# Fitting a nanobody to the strands and loops of an acetyltransferase domain

How can one protein grip a surface where charges, hydroxyls and greasy side chains lie close together? Polar groups need partners to replace the water they lose, while nonpolar patches need a snug cover. That is the problem on this N-acetyltransferase domain-containing protein from Pseudomonadota. All structures and binding outcomes here are computed predictions, and none comes from an assay.

The target: MSDIERHVSDTKGRYVLTRDGVEAELTYSIMSPQRIIADHTGVPDALRGSGAGRELVERLVADARAEGVTIIALCPFVRAQASRHPEWADVFS

The starting nanobody: EVQLVESGGGLVQPGGSLRLSCVGSGRLFSNYDLGWYRQAPGQEPEFLARIFSDGDTFYADSVKGRFTISRDLAKSTVYLQMDYLKPEDTAVYYCNADWTRSLKSAWGQGTQVTVSS

Predicted structure:
């Protein structure tokens, strides 16, 4: 179980992964209850190569599946992760 | 807190254009994701466009090619240029601002756009 927190407002959501006191994040914009735009991924240098960014995308995908939400991969990192994972095609548009 | 005021709505004929403005008070927009939504009576709110703090933009398919979002950071203003308007575009239009590092958001009170012959 990863230490990822999810926070949601009317128009935006944010995932925060904390590892060794350092935070990585993934944010998305809410188009509708069924459609979101993954717009930003921020991984500090201290966490580069640790898999933090991939873990954030994995949690986003899991939540999107559970909630019937489709993801638009605007963020270049998320887009790259989606193209490496054809098994996620059902949640990406 | 940023406060948002929309203007520029009104009555327009099909095929016409309008430019909506949304002025923010108290803060520079450079740290905000800014967007436009609309809601027609009896319908769910609809996302239209967003301009992110880095200047990148995204549009809903329903308005892509007809609507353009832009901003003037010096004036704390976000715009929605709406061209080739259709009766289906009739709605109250709302601007929205989200802080990029916080989930605090602000909404305007809305401006009515009516497209009818």
């Amino acid at each position: 179980m990863s230490d990822i927190e999810r926070h949601v407002s009317d128009t935006k959501g944010r995932y925060v992964l904390t590892r060794d006191g350092v935070e990585a994040e993934l944010t998305y914009s809410i188009m509708s209850p069924q459609r979101i735009i993954a717009d930003h991924t921020g991984v500090p240098d201290a966490l580069r190569g640790s898999g933090a960014g991939r873990e954030l995308v994995e949690r986003l995908v899991a939540d999107a599946r559970a909630e019937g939400v489709t993801i638009i991969a605007l963020c270049p990192f998320v887009r790259a992760q989606a193209s490496r994972h054809p098994e996620w095609a059902d949640v990406f548009s | 807190e940023v406060q948002l005021v929309e203007s520029g709505g009104g009555l327009v004929q099909p095929g016409g254009s309008l430019r909506l403005s949304c002025v923010g008070s108290g803060r520079l927009f450079s740290n905000y994701d800014l967007g436009w939504y609309r809601q027609a009576p009896g319908q769910e709110p609809e996302f239209l466009a967003r301009i992110f703090s880095d200047g990148d933009t995204f549009y809903a398919d329903s308005v892509k090619g007809r609507f353009t979002i832009s901003r003037d950071l010096a004036k704390s203003t976000v715009y929605l240029q709406m061209d080739y308007l259709k009766p289906e575009d009739t709605a109250v239009y709302y601007c929205n601002a989200d802080w990029t590092r916080s989930l605090k958001s602000a909404w305007g009170q809305g401006t009515q756009v009516t497209v009818s012959s």

Residues are numbered sequentially along each chain, without an antibody scheme. Each step mutates the parent, the best binder so far.

## 1. D98->N

The binder's D98, in CDR3, hydrogen-bonds to target T11 and lies against K12. Is D98->N likely to strengthen binding?

No, it probably weakens it greatly, and no reliable complex emerges. The amide keeps the shape but loses the charge, which may matter beside a hydroxyl and a lysine.

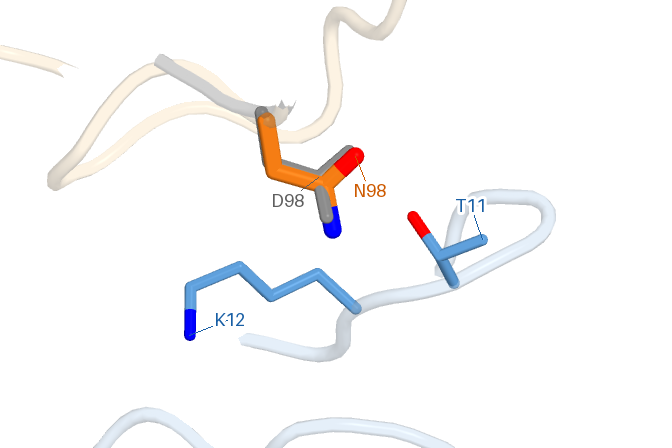
D98->N overlaid on the parent's pose near T11 and K12, with the old side chain gray, the new one orange and target residues blue. Only one of the repeated predictions is pictured each time, with dashes for its possible hydrogen bonds; some don't hold up in repeat predictions, and the text doesn't count them.

## 2. D33->Y, F58->N and S105->N

In the binder, D33 (CDR1) forms a salt bridge with target K12 near the like-charged D39. F58 (CDR2) covers target M31, I37 and I72, while S105 (CDR3) grazes T11. Suppose D33->Y, F58->N and S105->N were introduced. What would happen?

Binding would probably weaken sharply, leaving the placement uncertain. Losing either the salt bridge or the hydrophobic cover could be responsible.

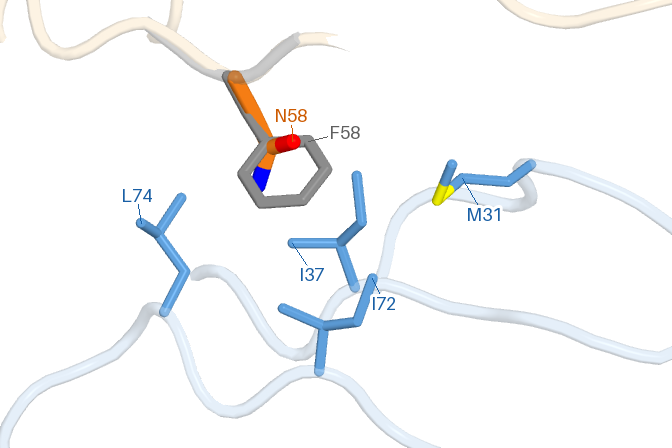
F58->N overlaid near target M31, I37, I72 and L74.

## 3. R101->G

The binder's R101, in CDR3, makes a salt bridge with target E25. What would you expect from R101->G?

Expect much weaker binding, with no dependable docking. Glycine removes the charge and may also loosen the loop.

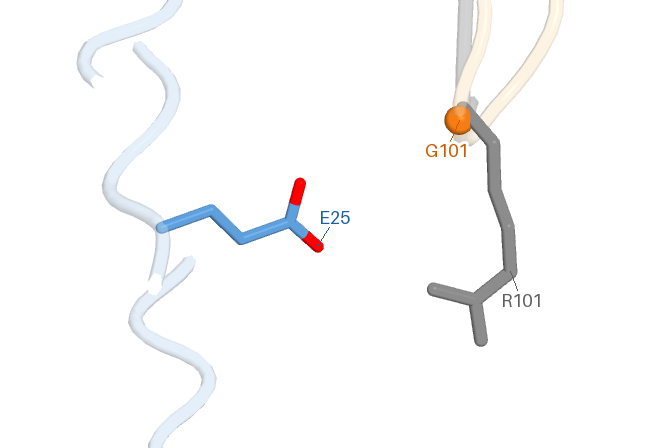
R101->G overlaid near target E25.

## 4. F58->Y and L103->V

The binder's F58 covers the hydrophobic patch, and its L103 (CDR3) rests against target H7, V8, K12, G13 and R14. Are F58->Y and L103->V together likely to help?

No, they probably weaken binding badly. One adds a hydroxyl and the other shortens a side chain, but without a trustworthy structure neither can be blamed.

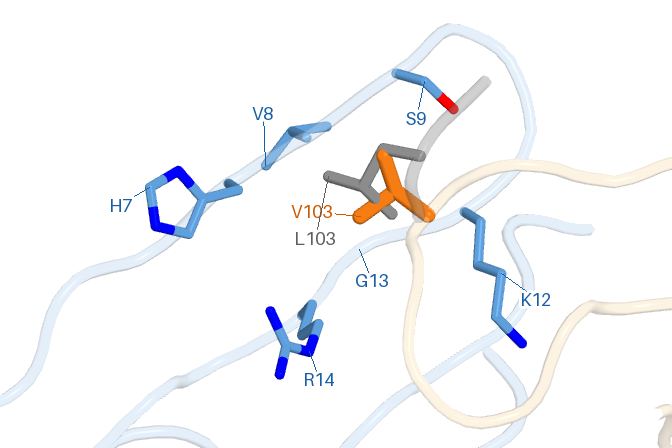
L103->V beside target H7, V8, S9 and K12 through R14.

## 5. F58->Y and N96->I

Suppose F58->Y, over target M31, I37 and I72, were paired with N96->I, at a CDR3 position touching target T11. What would happen?

Binding would likely improve, and this becomes the parent. Both residues keep the same partners, so contacts alone do not explain the gain. Isoleucine may suit the methyl group of T11, though neither mutation is tested alone.

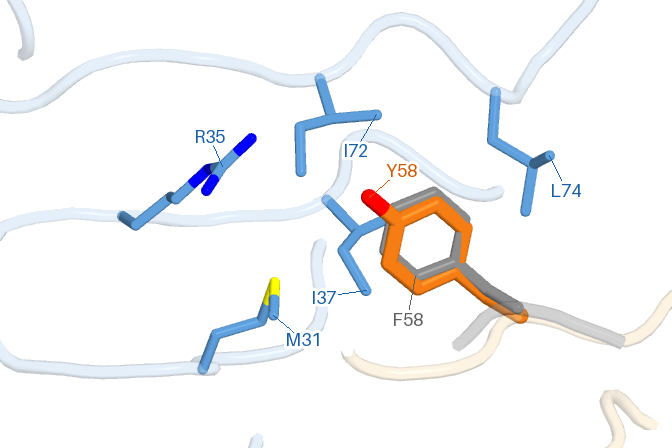
F58->Y beside target M31, R35, I37, I72 and L74.

## 6. F52->V

The binder's F52, in CDR2, lies across target D39 and L74. What would you expect from F52->V?

Expect far weaker binding, likely without a settled arrangement. Valine is probably too short to replace the ring's broad surface.

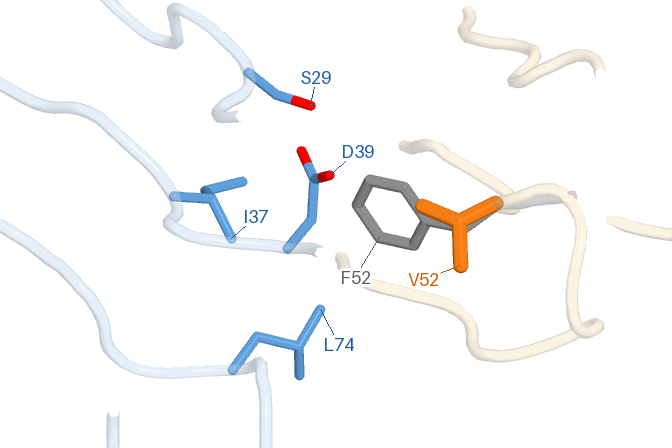
F52->V overlaid near target S29, I37, D39 and L74.

## 7. Y32->V, Y58->F and I96->N

The binder's Y32, in CDR1, has no lasting target contact, while Y58 covers the hydrophobic patch and I96 meets T11. Are Y32->V, Y58->F and I96->N likely to strengthen binding?

No, they probably weaken it severely, and the model cannot place the binder reliably. Two mutations undo step 5, and the third may disturb the support for CDR1.

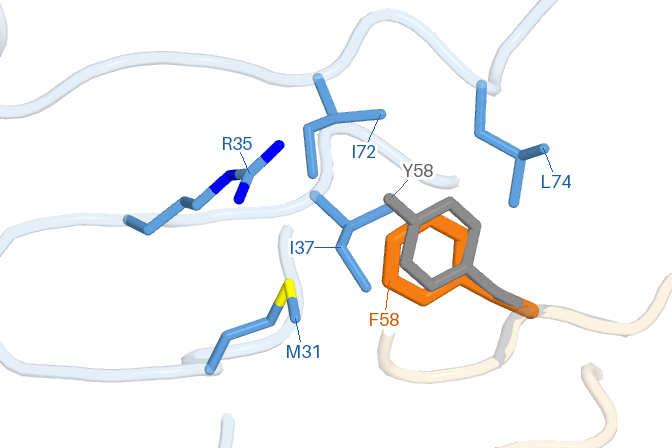
Y58->F overlaid near target M31, R35, I37, I72 and L74.

## 8. D98->N with Y58 and I96 present

The binder's D98 still engages target T11 and K12. Suppose D98->N were made in the current parent. What would happen?

Binding would probably fall steeply, again with no credible complex. The same result in two backgrounds strengthens the case for the carboxylate.

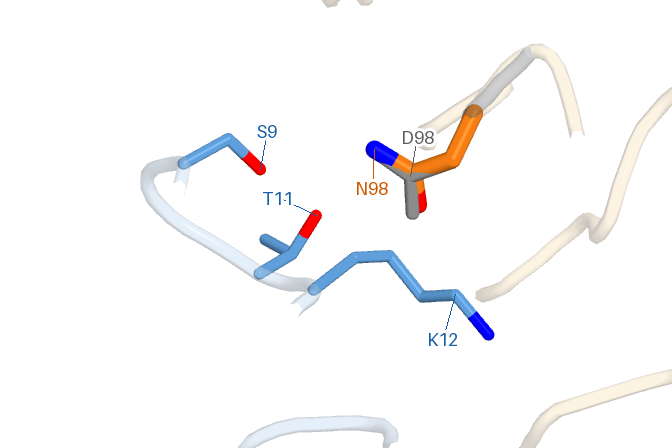
D98->N overlaid near target S9, T11 and K12.

## 9. D98->T

What would you expect if D98->T put a hydroxyl in place of the binder's carboxylate, beside target T11 and K12?

Expect much weaker binding and an unresolved interface. Threonine can hydrogen-bond but, like asparagine, is neutral, so polarity alone seems insufficient.

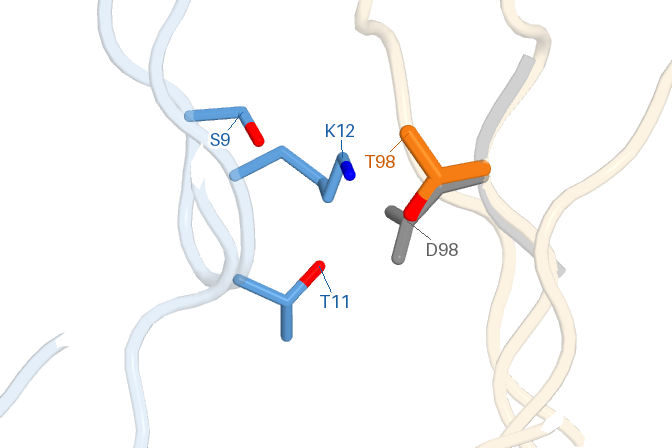
D98->T overlaid near target S9, T11 and K12.

## 10. I96->R

The binder's I96 sits against target T11. Is I96->R likely to strengthen binding?

No, it probably weakens it drastically, with no convincing fit. Arginine may crowd a spot that accommodates asparagine and isoleucine, and it brings positive charge toward target K12.

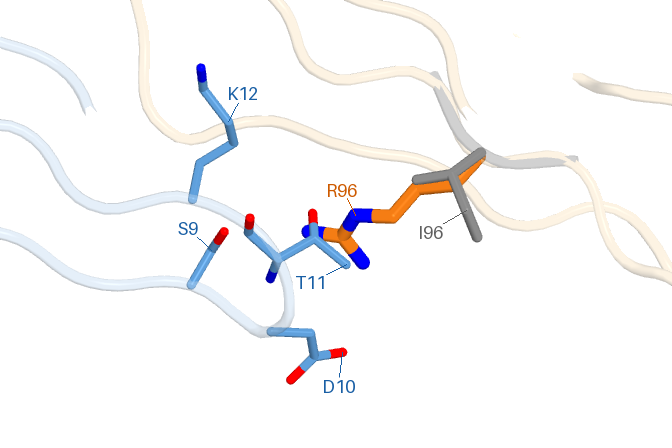
I96->R overlaid near target S9 through K12.

## 11. R50->S and I96->H

The binder's R50, in CDR2, touches and hydrogen-bonds to target S29, while I96 meets T11. Suppose R50->S and I96->H were introduced. What would happen?

Binding would probably weaken greatly, and the orientation becomes uncertain. Serine may fall short of S29, or histidine may fit poorly against T11.

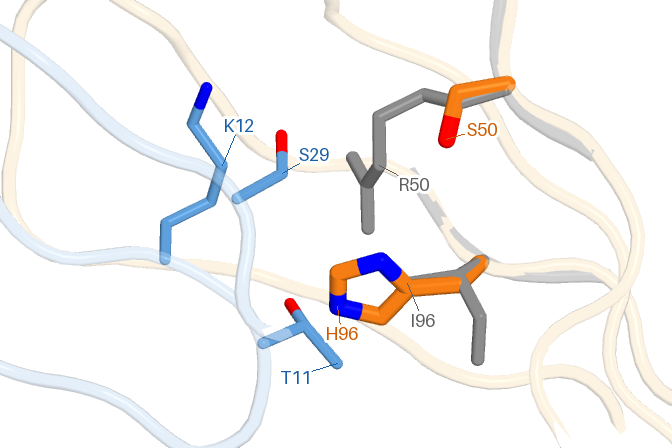
R50->S and I96->H overlaid near target T11, K12 and S29.

## 12. D33->E and D98->Q

The binder's D33 pairs with target K12 near D39, and D98 engages T11 and K12. What would you expect from D33->E with D98->Q?

Expect far weaker binding, with no well-defined complex. Neutralizing position 98 again could suffice, so this says little about glutamate at 33.

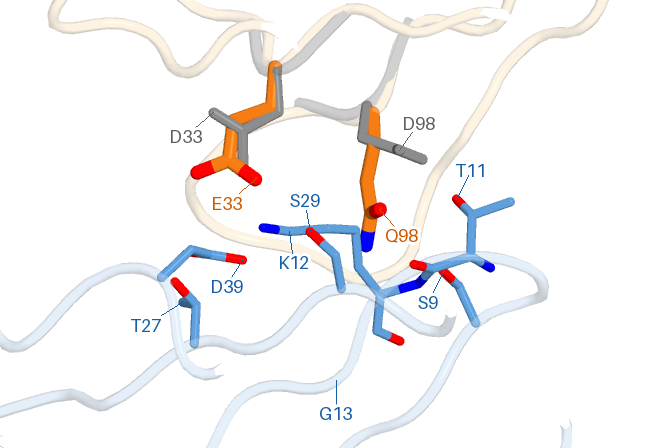
D33->E and D98->Q overlaid near target residues including T11, K12 and D39.

## 13. L103->V

The binder's L103 rests on target H7, V8 and K12 through R14. Is L103->V alone likely to strengthen binding?

Yes, likely, and it is carried forward. V103 keeps those neighbors and adds target S9, with a backbone hydrogen bond. The binder's W99 also gains a backbone bond to K12, and its S105 bonds to S9. The shorter side chain may let CDR3 settle closer.

This design differs from the step 4 variant only in having I96 rather than N96, so context evidently matters.

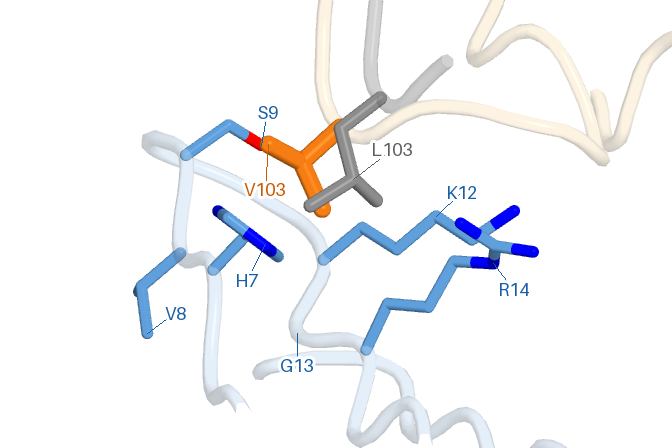
L103->V beside target H7, V8, S9 and K12 through R14.

## 14. R50->K

Suppose R50->K were made where the binder's arginine hydrogen-bonds to target S29. What would happen?

Binding would likely improve, giving a new parent. K50 keeps the contact and the bond. Elsewhere, the binder's S102 gains a backbone bond to K12, while S105 loses its bond to S9. Lysine's slimmer tip may fit more easily, though the contacts give no clear explanation.

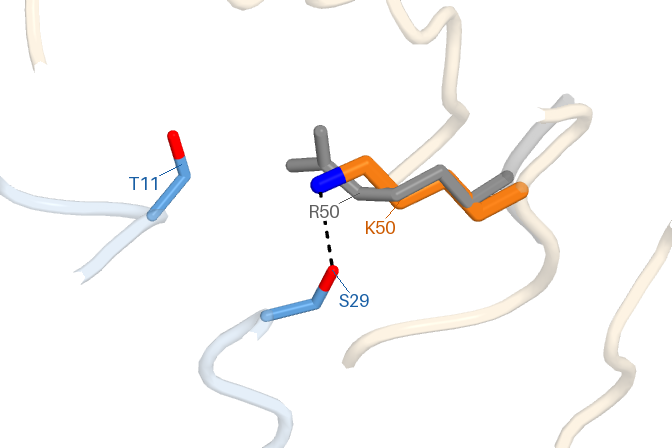
R50->K beside target T11 and S29.

## 15. K50->D and V103->T

The binder's K50 bonds to target S29, and V103 nestles against H7 through S9 and K12 through R14. What would you expect from K50->D with V103->T?

Expect much weaker binding and no reliable placement. Aspartate shortens the reach and reverses the charge, while threonine swaps a methyl for a hydroxyl. Either could be costly.

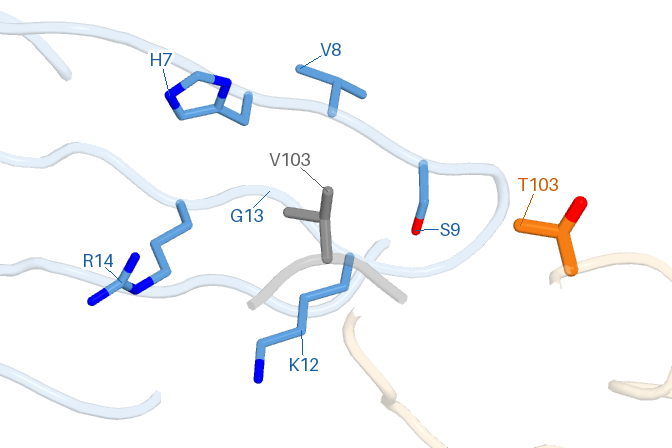
V103->T overlaid near target H7, V8, S9 and K12 through R14.

## 16. S102->T

The binder's S102, in CDR3, makes a backbone hydrogen bond to target K12. Is S102->T likely to strengthen binding?

No, it is probably neutral, and the parent stays. The bond persists, plausibly because it does not use the side chain. The binder's S105 regains its bond to S9 without evident benefit.

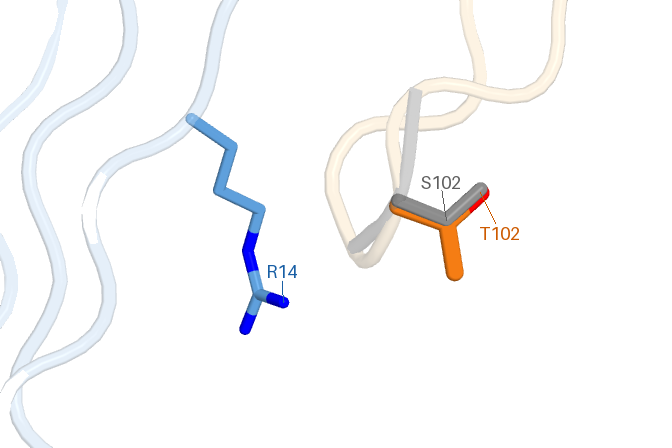
S102->T beside target R14.

## 17. D56->S, T57->W and S105->T

In the binder's CDR2, D56 brushes target L74 and T57 has no regular partner. In CDR3, S105 skims target S9 and T11. Suppose D56->S, T57->W and S105->T were introduced. What would happen?

Binding would likely improve, and all three are kept. S56 and W57 only graze L74. T105 hydrogen-bonds to S9 and T11 and presses against T11, while the binder's I96 loses that contact. Threonine's methyl may help position its hydroxyl, but the credit cannot be divided among the three.

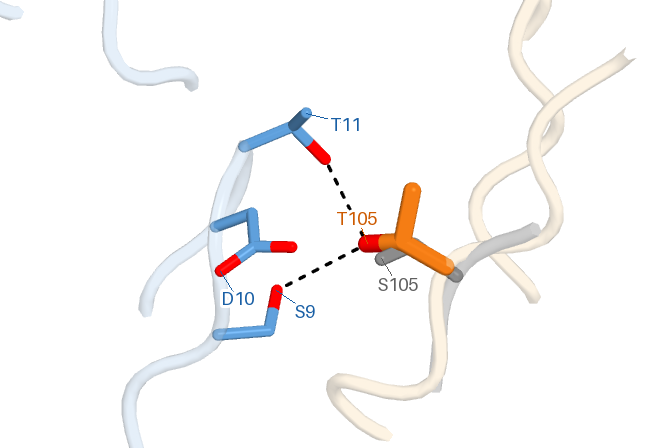
S105->T beside target S9, D10 and T11.

## The resulting design

The best design overall comes from step 17: EVQLVESGGGLVQPGGSLRLSCVGSGRLFSNYDLGWYRQAPGQEPEFLAKIFSDGSWYYADSVKGRFTISRDLAKSTVYLQMDYLKPEDTAVYYCIADWTRSVKTAWGQGTQVTVSS

It carries R50->K, D56->S, T57->W, F58->Y, N96->I, L103->V and S105->T. Its predicted binding is far better than the start's, with moderate confidence in the interface. Neither original salt bridge remains, and the binder's R101 instead makes a backbone bond to target R14.

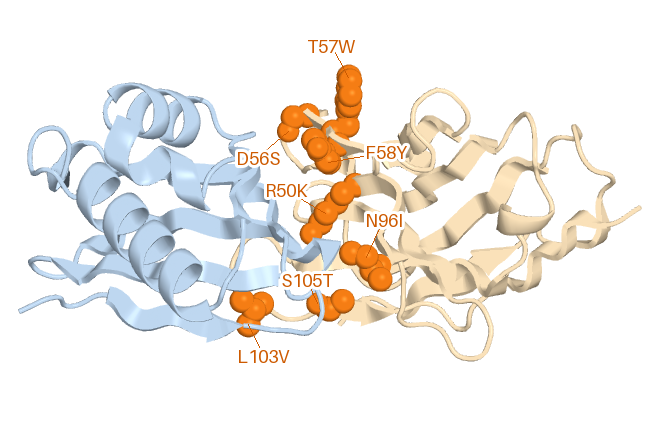
The final complex, with the target pale blue, the binder pale orange and side chains that differ from the start as orange spheres.

## What this target wants

Along the target's H7 to R14 stretch, the predictions favor a close-fitting CDR3 with backbone hydrogen bonds. That means aspartate at binder position 98, arginine over glycine at 101, serine or threonine at 102, and valine at 103 with I96 present. The binder's T105, introduced with other mutations, joins framework Y37 and W107 around target T11.

Across target M31, I37, I72 and L74, the predictions favor aromatic cover from the binder's F47, F52 and Y58. At binder position 50, they prefer lysine to arginine for reaching target S29.

They argue against neutralizing the binder's D98, shrinking F52 or placing arginine at 96. Short side chains at 50 and asparagine at 58 also look risky, although these appear only alongside other mutations.